# A minibinder at the helix and strand of a nucleotidyltransferase domain

The target, from a Chloroflexota polymerase beta nucleotidyltransferase domain-containing protein: MAARREQAWAEARKAARLLKEEFGAQRVVLFGSLVREGGRFFDERSDIDLAVWGLAPEHFFDAWAAVERATSQPFDLVDGAHASASLLEVIEAEGVAL

The starting binder, 87 residues long: SKLKSLKKMAKKLEKHAKKAKPRRKDMQEEQYELLDGYVKNATEDDDLDKLIKSIKKDAKKLKKKAKEKYKNYQQAFIVFLESLLAQ

Computed backbone of the complex, before any changes:
């Protein structure tokens, strides 16, 4: 449990570095079950939830594939510029900038 | 051109679907097959904006049927199509 959360945080930071350094992302925010309530309900089936800003639409799928290769935990990648209003509220309330 | 951009995206989607982890492979293959079905025989003589609008209509249907955790992937594809229409 604690080891899984620690590994997921490490993978989230690795993904954020990759997105910024290889794809030019300007902002990456971790949100969802890993952050919410100290990760109390984060388990092996949970996603690492990342929002990203500053990716051109044509590059999103290469970025997705690169994150998939760099992580062992399931993940979801959200284009922050086109996220729903309700999702943006969640990100603003609980998100952690990486 | 818009057609070159669409065909380039189809090649990207094909490549990534082949390398996708099992839990995401079906979703990525469906998106690839959708795009490829429209563009594999398309030419610059076609009405490309009409073609892109047709792809977008089907992509919205695919997103509507997708599991919640896949909707953001499908939305990113719709955004790409919209960026081409804006050119």
């Amino acid at each position: 449990m604690a080891a899984r959360r620690e590994q997921a945080w490490a993978e989230a930071r690795k993904a954020a570095r990759l997105l910024k350094e290889e794809f030019g992302a300007q902002r990456v925010v971790l949100f969802g079950s890993l952050v919410r309530e100290g990760g109390r309900f984060f388990d092996e089936r949970s996603d690492i939830d990342l929002a990203v800003w500053g990716l051109a639409p044509e590059h999103f799928f290469d970025a997705w594939a690169a994150v998939e290769r760099a992580t062992s935990q399931p993940f979801d990648l959200v284009d922050g510029a086109h996220a729903s209003a309700s999702l943006l509220e969640v990100i603003e309330a609980e998100g952690v900038a990486l | 051109s818009k057609l070159k951009s669409l065909k380039k995206m189809a090649k990207k989607l094909e490549k990534h679907a082949k390398k996708a982890k099992p839990r995401r492979k079906d979703m990525q293959e469906e998106q690839y097959e959708l795009l490829d079905g429209y563009v594999k025989n398309a030419t610059e003589d076609d009405d490309l904006d009409k073609l892109i609008k047709s792809i977008k209509k089907d992509a919205k249907k695919l997103k509507k049927k997708a599991k919640e955790k896949y909707k953001n992937y499908q939305q990113a594809f719709i955004v790409f199509l919209e960026s081409l229409l804006a050119q």

All structures and outcomes here are computed predictions, and none comes from an assay.

The site combines a helical face with a neighboring strand. On the target's helix, P57, F60, F61, W64 and A65 offer nonpolar surface among the acidic E58, D62 and E68. The target's strand runs from F75 to D79, with D47 on a nearby loop.

The binder's helix 1 lays M9, K12, L13 and H16 along the target helix, and the following loop presents K21, R23 and R24. Its helix 4 reaches from the target strand to target P57 through N72, Y73, A76, F77, V79, F80 and S83. Each variant is made from the running best, initially the starting binder, and compared with it.

## The helical face and the adjoining strand

For the H16N+N72F+F77S variant, predicted affinity declines sharply. In helix 1, H16 hydrogen-bonds to target D62 and rests against A65, whereas asparagine turns to target F61 and its backbone. In helix 4, phenylalanine at 72 reaches target L87 but gives up the hydrogen bond to D76, and serine at 77 only grazes target F61. Both polar pairing and nonpolar cover suffer, though no single swap can be blamed.

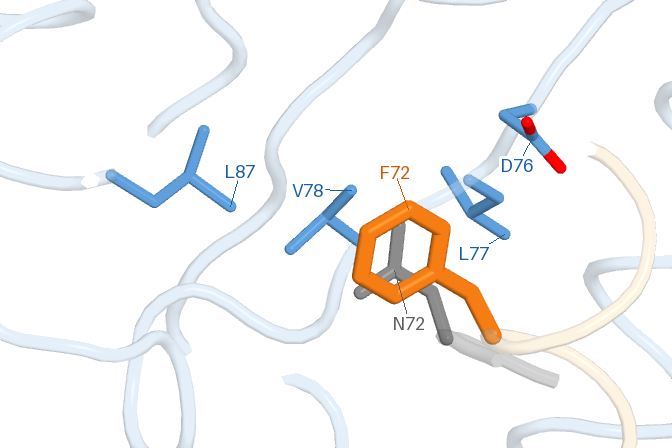
N72F beside target D76, L77, V78 and L87, with the old side chain gray, the new one orange and target residues blue. Only one of the repeated predictions is pictured each time, with dashes for its possible hydrogen bonds; a bond that most other predictions lack is treated as absent in the text.

Against the target, H16Y is predicted to perform on par with the running best. Tyrosine keeps the hydrogen bond to target D62 and the contact with A65, and its larger ring adds F61. Meanwhile, binder K21 loses hydrogen bonds to the target backbone, which may offset the addition. The swap is not carried forward.

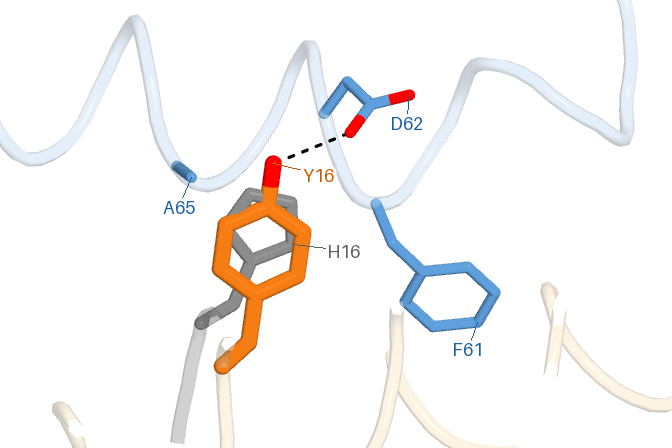
H16Y with target F61, D62 and A65.

The computed consequence of N72D is a large loss in binding. Binder N72 hydrogen-bonds to D76 on the target strand. Aspartate has almost the same shape and still touches target V78, but it replaces an amide donor with a negative charge next to another carboxylate. Repulsion in place of a hydrogen bond is the likely cause.

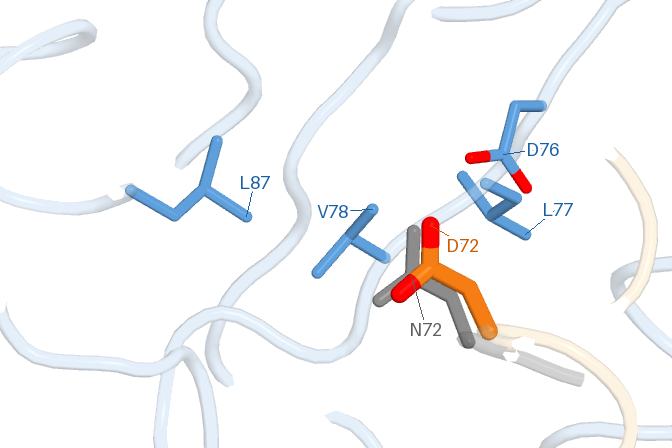
N72D with target D76, L77, V78 and L87.

With R24A+Y73V+A76L in place, the binder falls far below the running best in predicted binding. In the loop, alanine forfeits R24's salt bridge to target D47 and its hydrogen bond to the F75 backbone. In helix 4, valine still meets target F61 and W64, though with a smaller side chain, and leucine at 76 keeps target F60 but trades F61 for D79. The fit over the target's aromatic rings may be disturbed, but the effects cannot be separated.

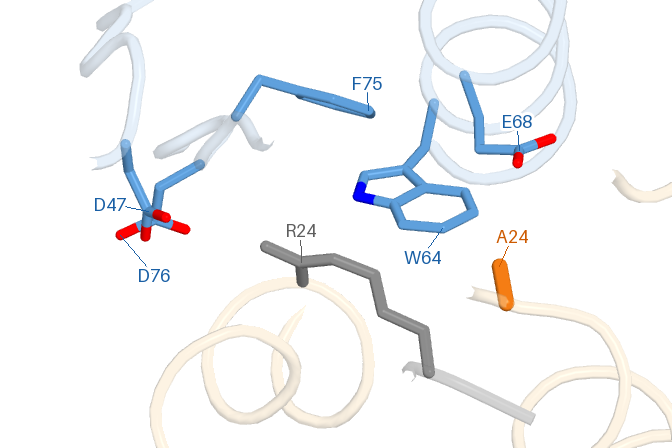
R24A with target D47, W64, E68, F75 and D76.

## Around target F61 and E68

When M9F+K21R+V79L goes into the binder, predicted affinity falls steeply. Phenylalanine in helix 1 keeps target F61 but lets go of E58. Arginine in the loop preserves the hydrogen bonds to the backbone of target E68 and T71, but loses the one made by the binder's own backbone. Leucine in helix 4 retains target H82 and leaves P57, as do binder F80 and S83, suggesting that this end of the interface loosens.

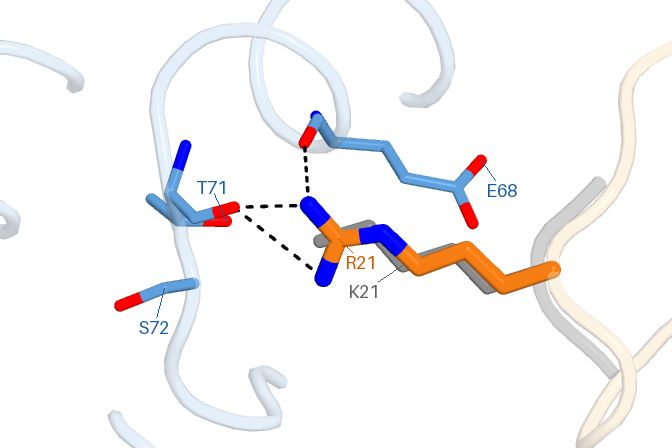
K21R with target E68, T71 and S72.

L13I is a large predicted loss for binding. Both isomers touch target F61 from helix 1, but isoleucine branches closer to the backbone and is less comfortable in a helix. Binder A76 also loses F61, and R24 loses its bond to the target F75 backbone. Shape appears to matter here even when size and hydrophobicity are unchanged.

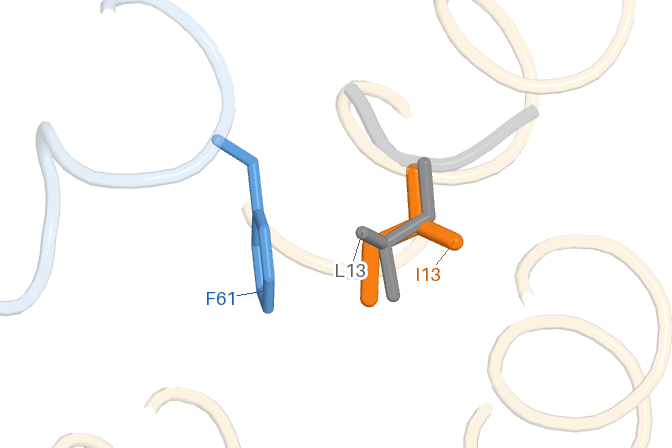
L13I against target F61.

For the M9Y variant, modelled affinity drops markedly. Flexible methionine touches both target E58 and F61, while tyrosine reaches only F61. Binder A76 again loses contact with that ring. A rigid aromatic group probably alters how the binder's helices settle around it.

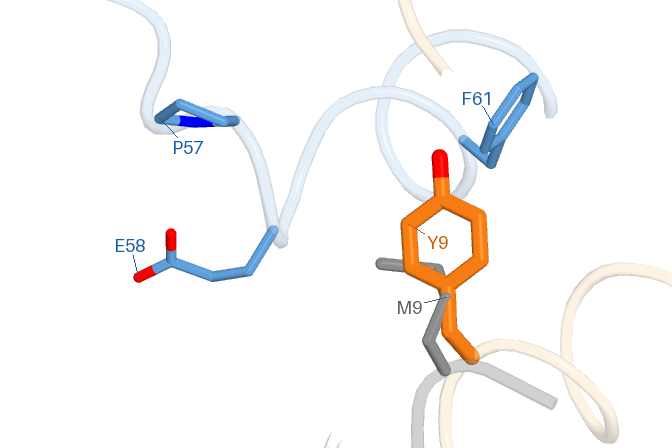
M9Y with target P57, E58 and F61.

Against the target, K12L+A20R+F77L is predicted to do worse than the running best. Leucine at 12 removes a salt bridge to target D62 and a hydrogen bond to the E58 backbone, and leucine at 77 scarcely reaches target F61. In the loop, arginine at 20 gains a salt bridge to target E68 and a bond to the F75 backbone, but neighboring K21 loses part of its hold on E68. The new polar links evidently do not make up for the combined losses.

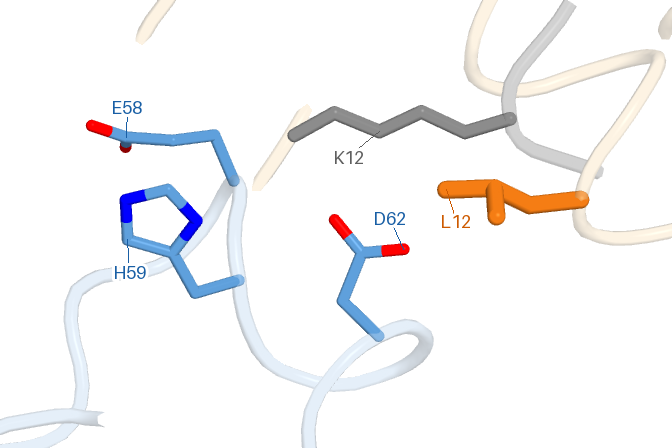
K12L with target E58, H59 and D62.

The modelled effect of M9F alone is a large loss in binding. Like tyrosine, phenylalanine keeps target F61 and gives up E58. Since both rings fare badly, tyrosine's hydroxyl is unlikely to be the problem, and the position seems to need a slender, adaptable side chain. This swap could also account for much of the loss in M9F+K21R+V79L.

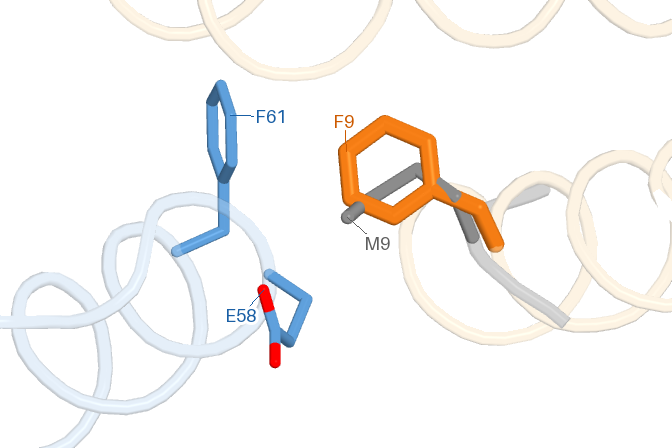
M9F with target E58 and F61.

## The binder loop and its surroundings

With A20G in place, the binder is predicted to underperform the running best. Alanine and glycine both only brush target E68, so contacts do not explain the difference. Glycine may make the loop more flexible and more costly to order on binding.

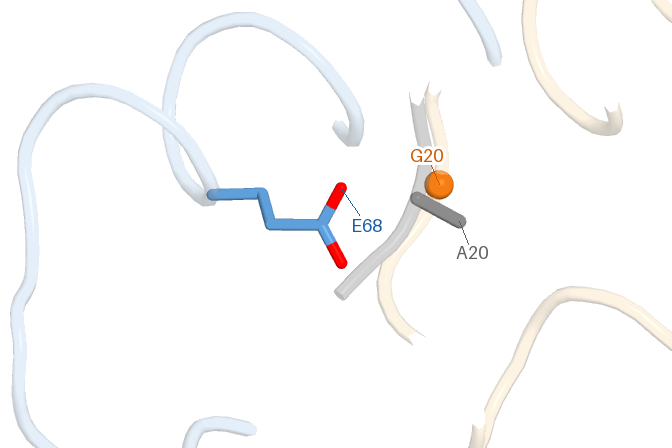
A20G near target E68.

When R24H enters the binder, predicted affinity rises, and this variant becomes the running best. Arginine forms a salt bridge with target D47, lies against W64 and hydrogen-bonds to the F75 backbone. Histidine gives these up and rests on target E68, while binder N72 adds close contact with target D76. The contacts offer no clear reason for the gain, although a shorter side chain may be easier to accommodate. A salt bridge in a model need not be the best use of a position.

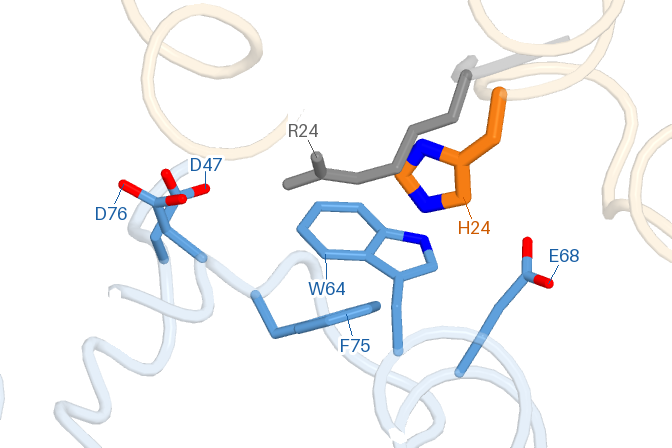
R24H with target D47, W64, E68, F75 and D76.

H16Y, now alongside H24, is predicted to be roughly binding-neutral. Tyrosine again keeps target D62 and A65 and adds F61, this time without disturbing the loop's contacts. The extra ring contact seems to be worth little by itself, and the running best keeps H16.

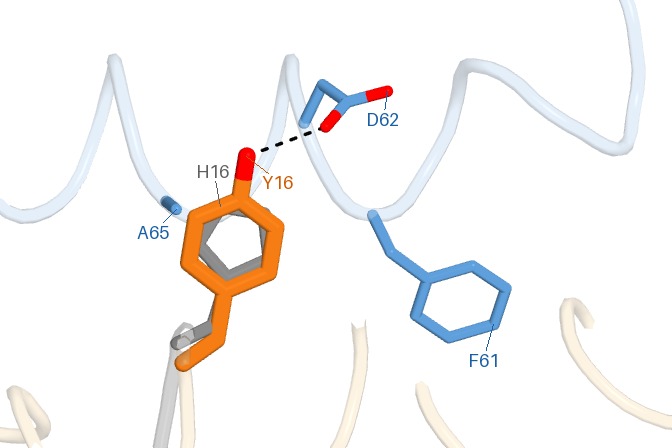
H16Y in the H24 binder, with target F61, D62 and A65.

## The rim and the outlying positions

For the D36K variant, computed affinity holds about steady. Position 36 lies in helix 2, and neither residue makes lasting contact with the target. A positive charge might be expected to suit an acidic site, but it is apparently too remote to matter and is not kept.

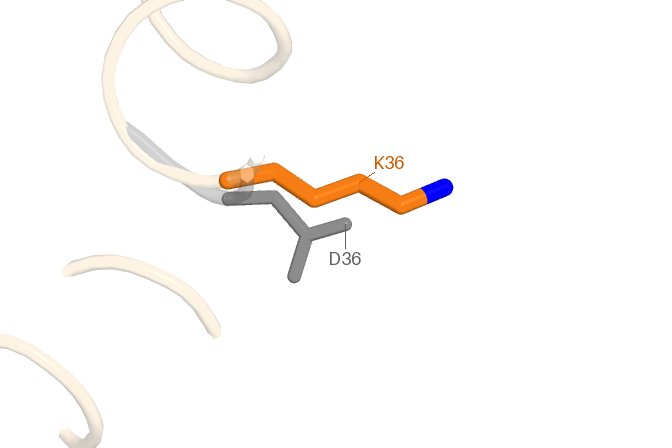
D36K, with no target residue close enough to be drawn.

Against the target, F80M performs worse than the running best in the predictions. F80 in helix 4 covers target P57 and E58. Methionine keeps both and adds F61, while binder K12 loses its bond to the target E58 backbone. A flat ring probably fits the proline better than a flexible chain does, even though the chain reaches further.

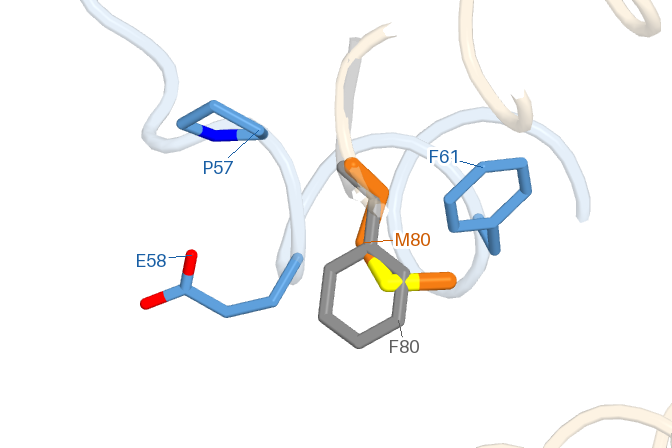
F80M with target P57, E58 and F61.

The predicted result of A20L is a large loss in binding. Leucine presses on target E68, which alanine hardly meets. Binder H24 loses its contact with E68, and K21 loses a bond to that residue's backbone, so the added bulk seems to displace its loop neighbors. Together with the glycine and arginine variants, this points to alanine as a good size here.

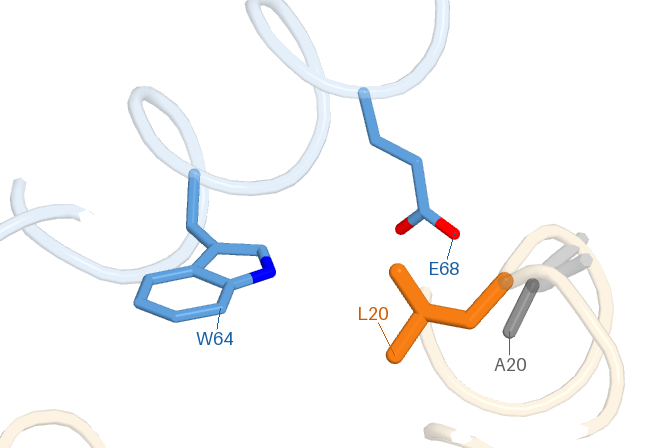
A20L with target W64 and E68.

## Helix 4 and the acidic edges

With R23K+K69N+N72R in place, the binder is expected to bind far more weakly than the running best. Lysine at 23 loses the loop's faint contact around target P74, and asparagine at 69 only skims target D76, no longer reaching D47. Arginine at 72 keeps target V78 and replaces the hydrogen bond to D76 with a salt bridge. That complementary charge does not rescue the combination, although the responsible swap is uncertain.

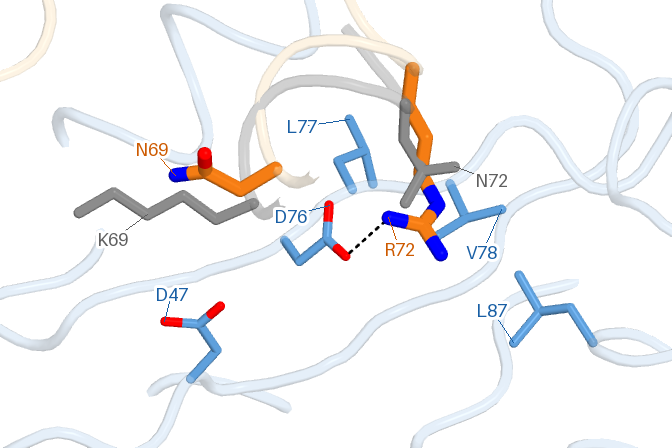
N72R and K69N with target D47, D76, L77, V78 and L87.

When K12R+N72D+F77L is introduced, predicted affinity falls. Arginine preserves lysine's links to target D62 and the E58 backbone. Aspartate at 72 again puts like charge beside target D76, and leucine at 77 makes only glancing contact with target F61. The earlier loss from N72D alone makes it a likely contributor.

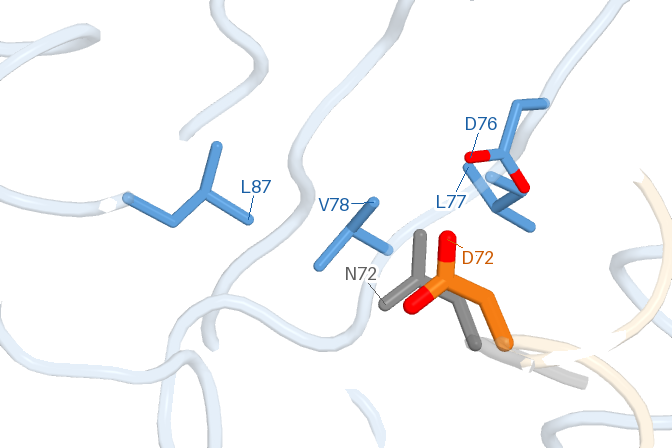
N72D in the combined variant, with target D76, L77, V78 and L87.

H16Y+Q31I+Y70D is a predicted gain for binding and becomes the running best. Tyrosine at 16 spans target F61, D62 and A65 as before. Neither position 31 in helix 2 nor position 70 in helix 4 has steady target contact, before or after. Yet the loop shifts: binder R23 forms a salt bridge with target D47 and meets P74, while H24 leaves target E68 and bonds to the F75 backbone. Because H16Y alone is neutral, the gain probably involves one or both of the other swaps, perhaps through the binder's own conformation.

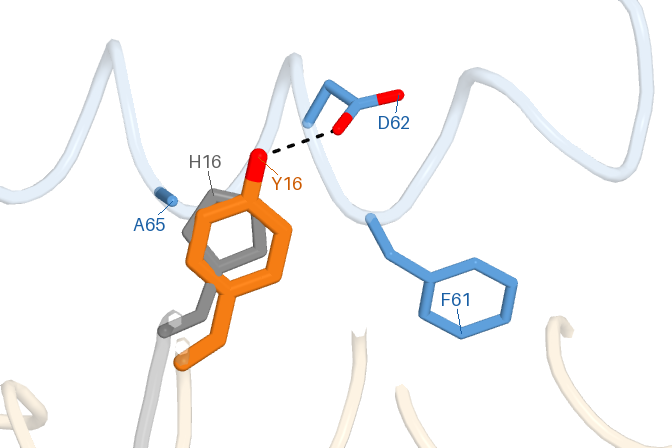
H16Y in the combined variant, with target F61, D62 and A65.

## The assembled interface

The best design overall carries H16Y+R24H+Q31I+Y70D: SKLKSLKKMAKKLEKYAKKAKPRHKDMQEEIYELLDGYVKNATEDDDLDKLIKSIKKDAKKLKKKAKEKDKNYQQAFIVFLESLLAQ

It is predicted to bind far better than the starting binder, and its interface is modelled with confidence.

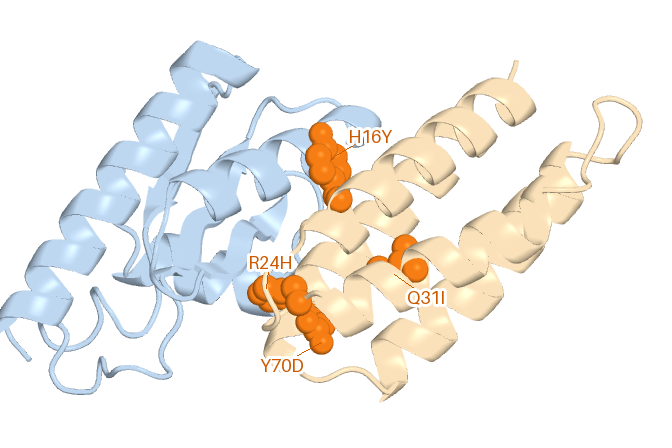
The whole final complex, with the target pale blue, the binder pale orange and side chains that differ from the start as orange spheres.

The predictions favor a closely fitted nonpolar enclosure of target F61, formed by binder M9, L13, Y16, Y73, A76 and F77. Position 9 prefers flexible methionine to an aromatic ring, and position 13 prefers leucine to isoleucine. Over target P57, phenylalanine at binder position 80 does better than methionine, with V79 and S83 alongside. The case for keeping binder Y73, A76, F77 and V79 is less direct, since they change only in combinations.

At the acidic edges, the favored designs pair target D62 with a positive side chain at binder position 12 and a hydrogen-bonding ring, histidine or tyrosine, at 16. Target D76 is best met by the neutral amide of binder N72. In the binder loop, the predictions favor alanine at 20 and histidine at 24, with K21 holding the target backbone at E68 and T71 and R23 reaching target D47. They argue against a negative charge at 72, glycine or bulk at 20, and swaps that gain a contact by unsettling those around it.